# Nanobody designs against an RloB domain-containing protein

The target was an RloB domain-containing protein from Gammaproteobacteria, possibly a single domain of it.

Target sequence: MSKPKRRAGRKSRRVSVTSLLIVGEGVHDRAFLNHMKGLYDDRHNGQTIKVESSDGGSPGNIIRAACKQKEAAYDRRFVLMDGDVEITEKDWSSAKKHGIEIIISNPVCLEGMLLSVLGERAGVDGSQCKAKLKPYLGGPPTNKASYEKSFPKPVLDETDKEEIVKLRALMSNSTQ

Starting nanobody, numbered sequentially along the chain: EVQLVESGGGLVQAGGSLRLSCVASGITVKDNALAWYRQPPGNERDWVATIVRKKTVYADSVKGRFTVSRDNAKNTLYLQMNSLEPEDTATYYCWDFTNKIWGQGTLVTVSS

Here is the predicted structure of the unmutated complex.
């Protein structure tokens, strides 16, 4: 029997709610991040999580997406970027200036990183990584449910892949 | 339709060994994330082990004593349990993460 969400303590104590924004490069990143959110977001841990995508583009565009129209809303802001893209000094400076942390998917891209989680070799480029990952997905890569097939919580809990370690600590609102 | 059928449970003395089987139909054990869980008497189900392709992961309480494996030709998942302790007494279940299907379970009792 699942426990219902509790509201009993709201009136009797100060509620401190932190807000976390994670912006992925595209719709595949958003789908995977939402899959992880479903596994690690605990509504009772004092945090809300928003997952967005920048609809592709350069590192600068992804960083701007994390900045725009969100100036008042978020205590922590992260962006997830493919490892095969060049991040310029201006991009790094912009992220630092706005308090945005960058997580880089290695090797190559999101799909290459996920192949590494499974102990598989990444493809030589993003297109090959996507093709290699496809049999491990239960459906379209744009649907978070597709990642349940090969990336269940026990697999994501046990991996030492740095990107996943970071993301699960963030989403569970745990001290690293 | 997806179906998982566990077998191989029974009574065994502490320090003994037992091998559980989970026969799958409607999915392939080769391509899917599958897990063993156990439910001790009067308690919730606890995760034991997961296998996805080449990746195997274990709960700390069973690491080094239990081994998950599969036979793709028989479409069967195995749990080899060695150095059994009374605390391993439970009903053991096979789980398919994709279809969210449990097997019926098989009872393991470890006597001291």
């Amino acid at each position: 029997m699942s426990k219902p969400k509790r509201r009993a303590g709201r009136k009797s104590r100060r509620v401190s709610v932190t807000s976390l924004l994670i912006v992925g490069e595209g719709v595949h990143d958003r789908a995977f991040l939402n899959h992880m959110k479903g596994l690690y977001d605990d509504r009772h841990n004092g945090q809300t999580i928003k997952v967005e995508s920048s609809d592709g583009g350069s590192p600068g565009n992804i960083i701007r997406a994390a900045c725009k129209q969100k100036e008042a809303a978020y205590d922590r802001r992260f962006v997830l970027m493919d490892g095969d893209v060049e991040i310029t000094e201006k991009d790094w400076s912009s992220a630092k200036k706005h308090g945005i942390e960058i997580i880089i998917s290695n090797p190559v891209c999101l799909e290459g990183m996920l192949l590494s989680v499974l102990g598989e070799r990444a493809g030589v480029d993003g297109s090959q990584c996507k093709a290699k990952l496809k049999p491990y997905l239960g459906g379209p890569p744009t649907n978070k449910a597709s990642y349940e097939k090969s990336f269940p919580k026990p697999v994501l809990d046990e991996t030492d892949k740095e990107e996943i370690v970071k993301l699960r600590a963030l989403m569970s609102n745990s001290t690293q | 339709e997806v179906q998982l059928v566990e077998s191989g449970g029974g009574l065994v003395q502490a320090g003994g060994s037992l091998r559980l089987s989970c026969v799958a139909s409607g999915i392939t054990v080769k391509d899917n994330a599958l897990a063993w869980y156990r439910q001790p008497p009067g308690n919730e189900r606890d995760w034991v082990a997961t296998i996805v392709r080449k990746k195997t992961v274990y709960a700390d309480s069973v690491k080094g004593r239990f081994t998950v494996s599969r036979d793709n030709a028989k479409n069967t998942l195995y749990l080899q349990m060695n150095s059994l302790e009374p605390e391993d007494t439970a009903t053991y279940y096979c789980w398919d993460f994709t279809n969210k299907i449990w097997g019926q379970g098989t009872l393991v009792t470890v006597s001291s």

Every structure and effect on binding described here is a computed prediction, not a measurement.

## 1. Asn32Tyr

Asn32Tyr, in the binder's CDR1, left predicted binding about the same. Asn32 had only grazed the target's Lys149, whereas the tyrosine packed against it. The added contact brought no evident gain, and the starting design remained the reference.

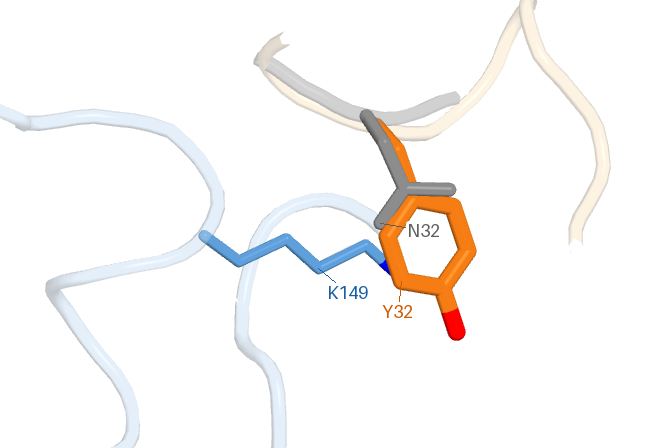
Asn32Tyr beside Lys149, with the old side chain in gray, the new one in orange and the target in blue. In every panel, a dashed line is a polar contact in that particular model; a bond that most other predictions lack is treated as absent in the text.

## 2. Thr50Met, Val52Gln and Thr98Tyr

The design combining Thr50Met and Val52Gln in CDR2 with Thr98Tyr in CDR3 was predicted to bind worse. Val52 had packed on the target's Ser150, while Thr50 skimmed Pro154 and Val155, and Thr98 skimmed Glu148 and Lys149. The variant could not be placed reliably. All three side chains grew, so crowding was plausible, but no single mutation could be blamed.

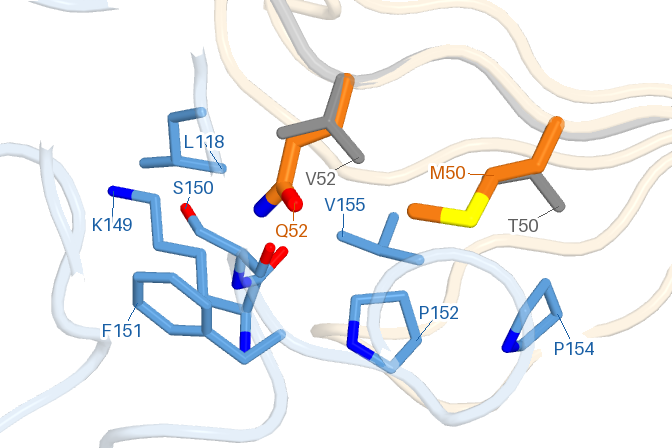
Val52Gln and Thr50Met laid onto the earlier pose, near target residues including Ser150, Pro154 and Val155.

## 3. Thr98Ser

Thr98Ser made no appreciable difference to the score. The CDR3 threonine had made marginal contact with the target's Glu148 and Lys149, and serine settled against Lys149. The lost methyl group appeared dispensable, and the reference was unchanged.

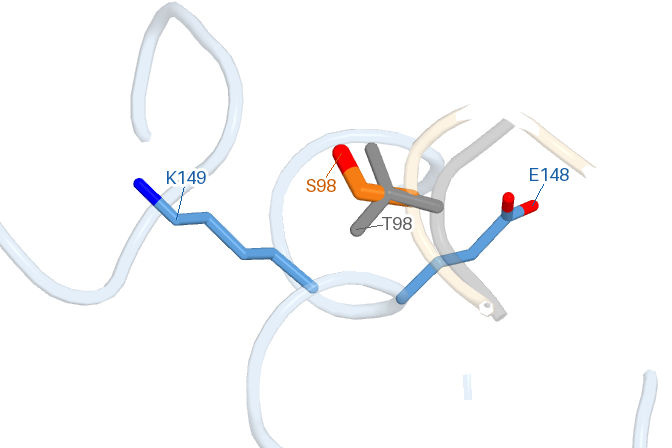
Thr98Ser beside the target's Glu148 and Lys149.

## 4. Lys100Glu

With Lys100Glu in CDR3, the modelled interaction got weaker. Lys100 had formed a salt bridge with the target's Glu148, and the variant had no dependable pose. Reversing the charge probably replaced that attraction with repulsion between two carboxylates.

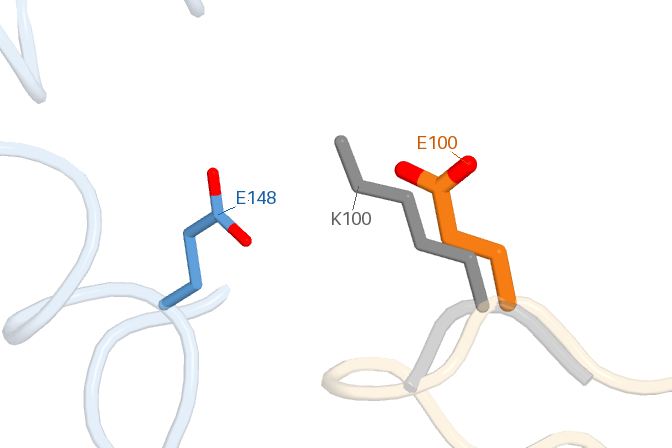
Lys100Glu beside the target's Glu148.

## 5. Asp31Leu

Asp31Leu, in CDR1, was expected to hurt binding. Asp31 had only brushed the target's Lys149, yet with leucine the binder's placement became uncertain. So light a contact explained little, although the aspartate may have offered a favorable charge near the lysine or supported the loop's shape.

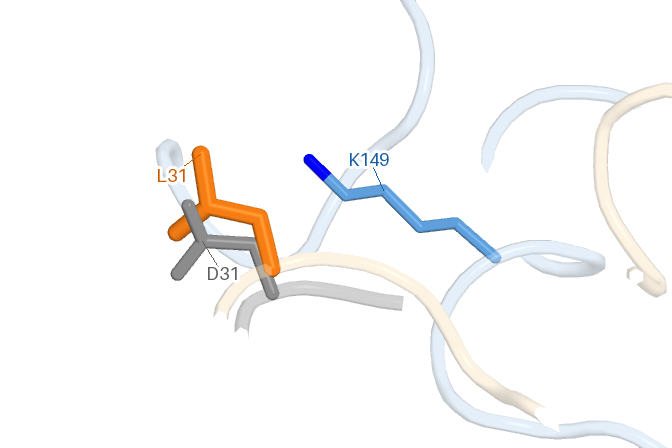
Asp31Leu beside the target's Lys149.

## 6. Tyr58His

Tyr58His, in CDR2, scored about level with the reference and was not kept. Both rings made only glancing contact with the target's Glu158, suggesting that this position contributed little directly.

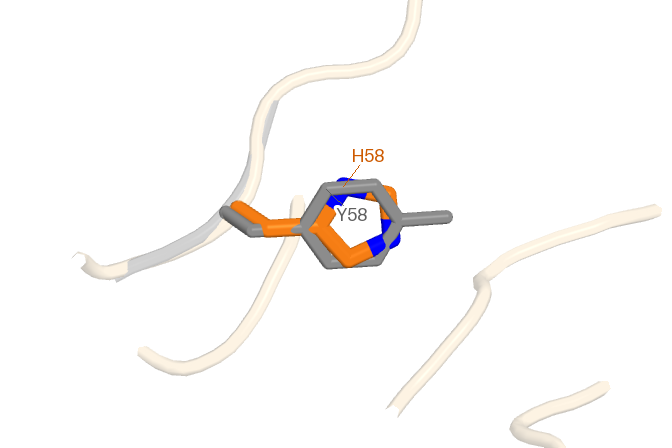
Tyr58His, with no target residue close enough to be drawn.

## 7. Lys54Asn

Predicted binding was essentially unchanged by Lys54Asn in CDR2. Lys54 had been just within reach of Glu120, in a target loop, and asparagine made a hydrogen bond to it. That bond may merely have offset the loss of a positive charge near the glutamate. Lys54 stayed.

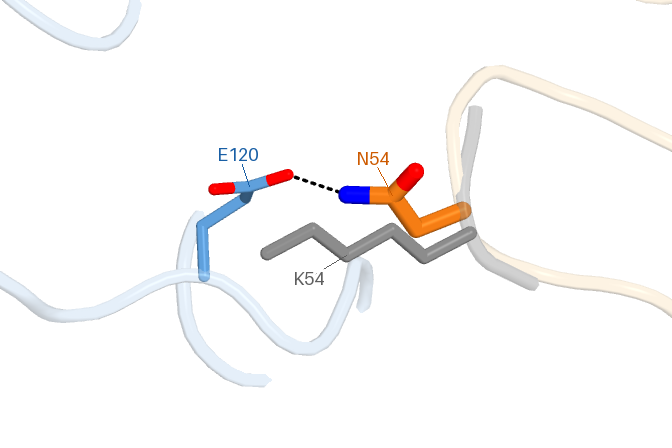
Lys54Asn beside the target's Glu120.

## 8. Lys55Leu

Lys55Leu, in CDR2, was predicted to bind far better. The lysine had hardly engaged the target's Val117 and Leu118, whereas leucine packed on Leu118 and Val155. The binder's framework Trp47 also gained contact with the target's Glu158.

Leu118 and Val155 lie on helices distant in sequence and together offered a hydrophobic patch. Leucine could probably cover it without the cost of drawing a charge out of water. This design became the reference.

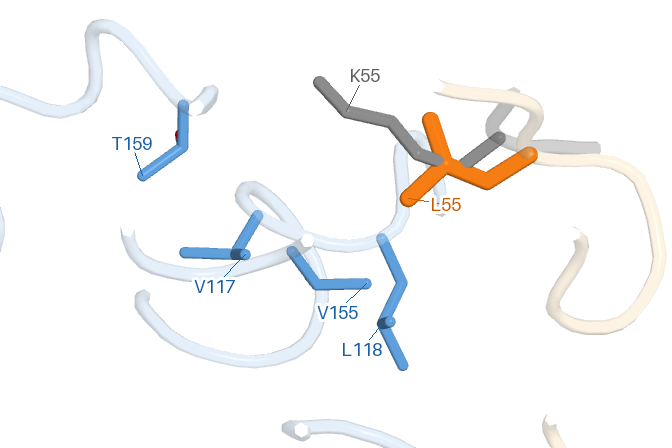
Lys55Leu among the target's Val117, Leu118, Val155 and Thr159.

## 9. Thr50Tyr

Thr50Tyr, in CDR2, made the modelled interaction much weaker. Threonine had rested lightly against the target's Pro152, Pro154 and Val155, and the tyrosine variant found no convincing pose. Together with design 2, which included Met50, this suggested little room for a larger side chain. Leucine-bearing design 8 remained the reference.

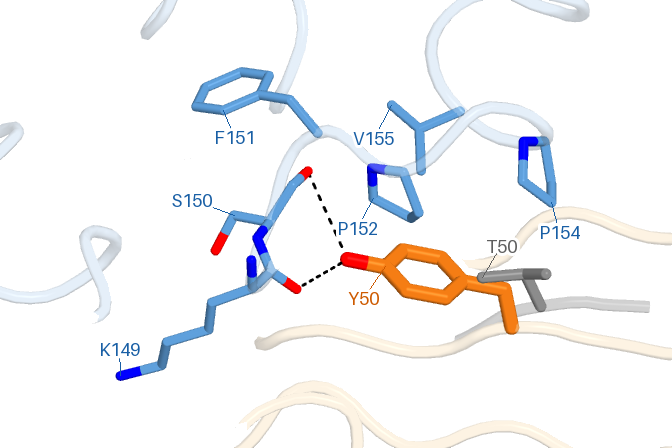
Thr50Tyr near target residues including Pro152, Pro154 and Val155.

## 10. Lys30Glu, Arg53Phe and Leu55Lys

Lys30Glu in CDR1, together with Arg53Phe and Leu55Lys in CDR2, was inferior by the score. Neither residue at position 30 contacted the target consistently. Phe53 kept the arginine's packing on the target's Tyr136 and added Lys149, while Lys55 retained Val155 but lost Leu118. Given design 8, the return to lysine was the likeliest cause, though the three effects were not separated. None was carried forward.

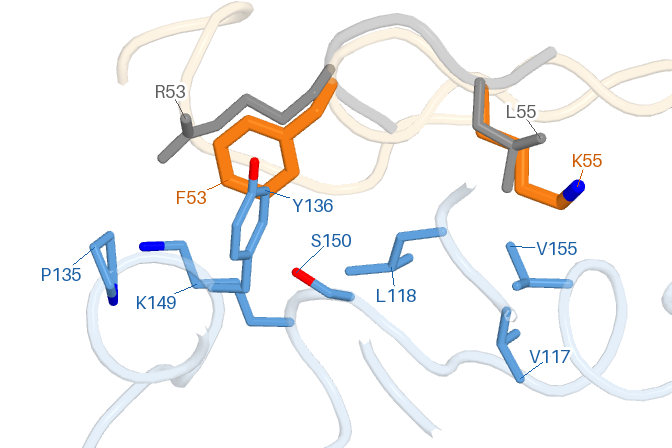
Leu55Lys and Arg53Phe near target residues including Leu118, Tyr136, Lys149 and Val155.

## 11. Arg53Tyr

Arg53Tyr, in CDR2, was expected to help binding. Like arginine, tyrosine packed on the target's Tyr136, and it added a hydrogen bond to Lys149. The binder's neighboring Val52 also gained packing on the target's Pro152. A neutral ring plausibly suited this spot, pairing with an aromatic residue while removing a positive charge near the lysine. The design became the reference, carrying Tyr53 and Leu55.

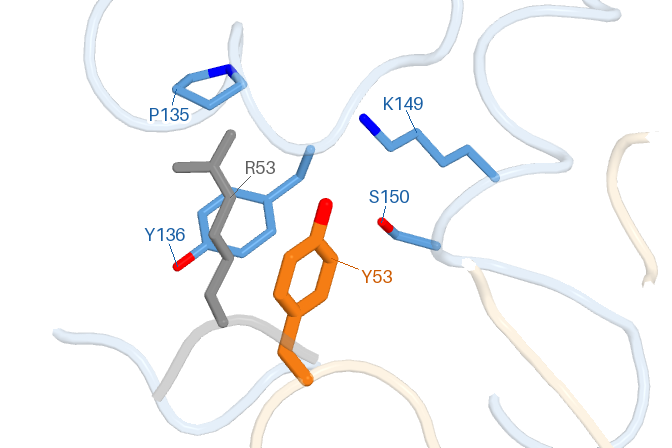
Arg53Tyr among the target's Pro135, Tyr136, Lys149 and Ser150.

## 12. Val29Ile, Tyr53Phe and Tyr58Phe

Combining Val29Ile in CDR1 with Tyr53Phe and Tyr58Phe in CDR2 gave a design that was superior by the score. Position 29 had no lasting target contact before or after, and position 58 still only grazed the target's Glu158. Phe53 stayed on the target's Tyr136 and packed against Lys149 in place of the hydrogen bond.

That bond was apparently not essential, which pointed to the ring as the useful feature. The contacts did not reveal which mutation supplied the gain, and all three entered the new reference.

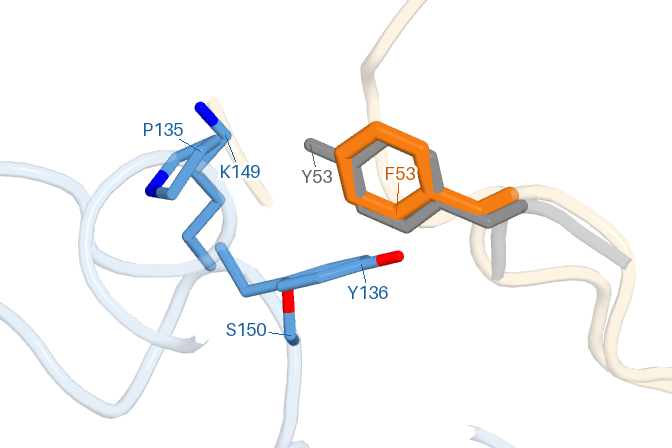
Tyr53Phe among the target's Pro135, Tyr136, Lys149 and Ser150.

## 13. Leu55Lys

Leu55Lys, this time alone, was predicted to bind far worse. Lysine kept contact with the target's Val155 but lost Leu118. The adjacent binder residue, Lys54, also lost the salt bridge to the target's Glu120 that it made in the reference. Mirroring design 8, this suggested that Leu55 both covered the hydrophobic patch and helped position CDR2. The leucine was retained.

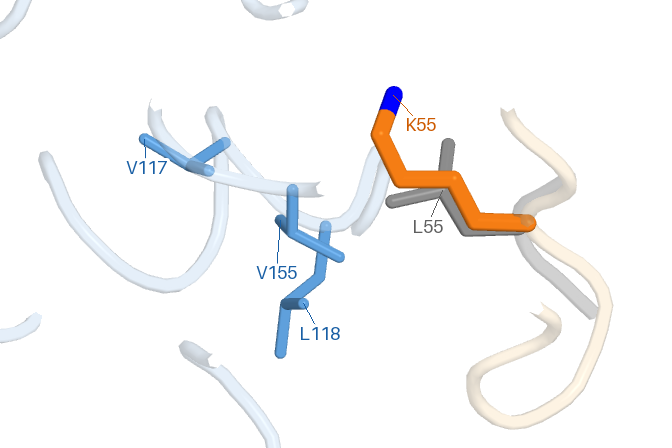
Leu55Lys beside the target's Val117, Leu118 and Val155.

## 14. Phe97Ala

The modelled interaction got much weaker with Phe97Ala in CDR3. The phenylalanine had packed on the target's Pro152 and Pro154, whereas alanine kept no stable contact. The losses extended to CDR2, where Val52 lost the target's Pro152 and Val155, and Phe53 lost Lys149. Proline rings make good partners for an aromatic face, and this packing probably steadied the wider interface. The reference kept Phe97.

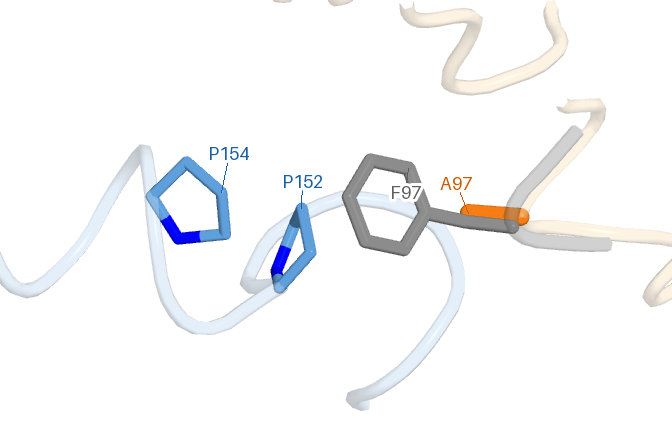
Phe97Ala beside the target's Pro152 and Pro154.

## 15. Ala33Ile, Phe53Gly and Phe97Tyr

Ala33Ile in CDR1, Phe53Gly in CDR2 and Phe97Tyr in CDR3 were together far inferior by the score, and were dropped. In the reference, Ala33 lay lightly against the target's Lys149 and Pro152, Phe53 packed on Tyr136 and Lys149, and Phe97 covered Pro152 and Pro154. No trustworthy pose emerged for the variant. Glycine removed a ring, isoleucine may have crowded the surface, and tyrosine added a hydroxyl near nonpolar residues, but their shares of the loss were unknown.

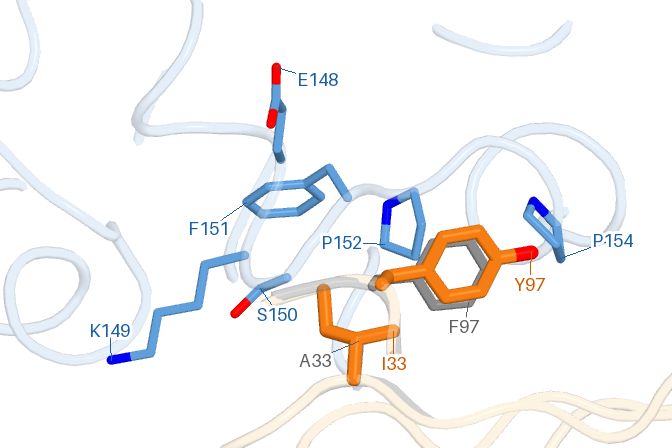
Phe97Tyr and Ala33Ile laid onto the earlier pose, near target residues including Lys149, Pro152 and Pro154.

## 16. Val52Ile, Leu55Thr and Val57Ala

The CDR2 mutations Val52Ile, Leu55Thr and Val57Ala were jointly expected to hurt binding greatly. Val52 had packed on the target's Ser150, Pro152 and Val155, Leu55 on Leu118 and Val155, and Val57 on Glu158. The variant's position on the target was unresolved. A shorter, more polar residue at 55 was a reasonable suspect, but extra bulk at 52 or lost packing at 57 could also have contributed. The reference stood.

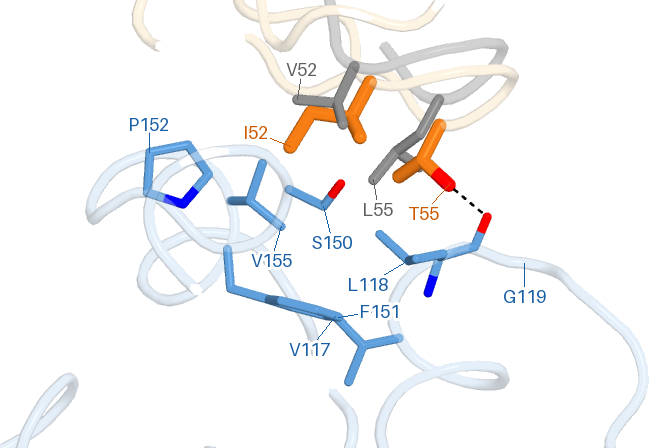
Val52Ile and Leu55Thr near target residues including Leu118, Ser150, Pro152 and Val155.

## The final design and the target's preferences

Design 12 was the best overall. It differed from the start by Val29Ile, Arg53Phe, Lys55Leu and Tyr58Phe, had a confidently modelled interface, and was predicted to bind far better.

Final sequence: EVQLVESGGGLVQAGGSLRLSCVASGITIKDNALAWYRQPPGNERDWVATIVFKLTVFADSVKGRFTVSRDNAKNTLYLQMNSLEPEDTATYYCWDFTNKIWGQGTLVTVSS

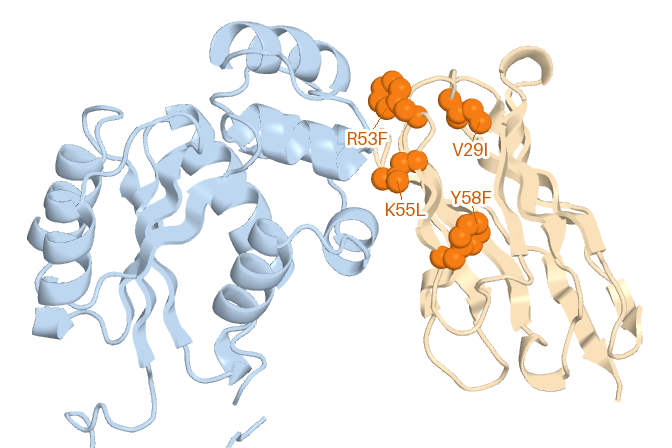
The whole final complex, with the target in pale blue, the binder in pale orange and the side chains that differ from the start as orange spheres.

The predictions favored nonpolar packing from CDR2 and CDR3. The clearest preferences were leucine at binder position 55, against the target's Leu118 and Val155, and phenylalanine at 97, against Pro152 and Pro154. Position 53 favored a neutral aromatic ring beside the target's Tyr136 and Lys149. The binder's Val52, Val57 and Trp47 completed the packing along the target's Ser150 to Glu158 stretch, although none was tested alone.

Binder lysines complemented the target's acidic residues: Lys100 paired with Glu148, Lys54 with Glu120, and framework Lys63 with Glu158. Only position 100 showed a cost when its charge was changed, since Asn54 had been tolerated in the starting design and Lys63 was never varied. The binder's Asp60 lay close to the target's Glu158, a possible repulsion that went untested.

Binder positions 32, 58 and 98 tolerated the single substitutions tried, but an added contact did not by itself improve predicted binding. The predictions favored keeping Asp31 and a small residue at 50, and avoiding lysine at 55, a negative charge at 100 and loss of the ring at 97.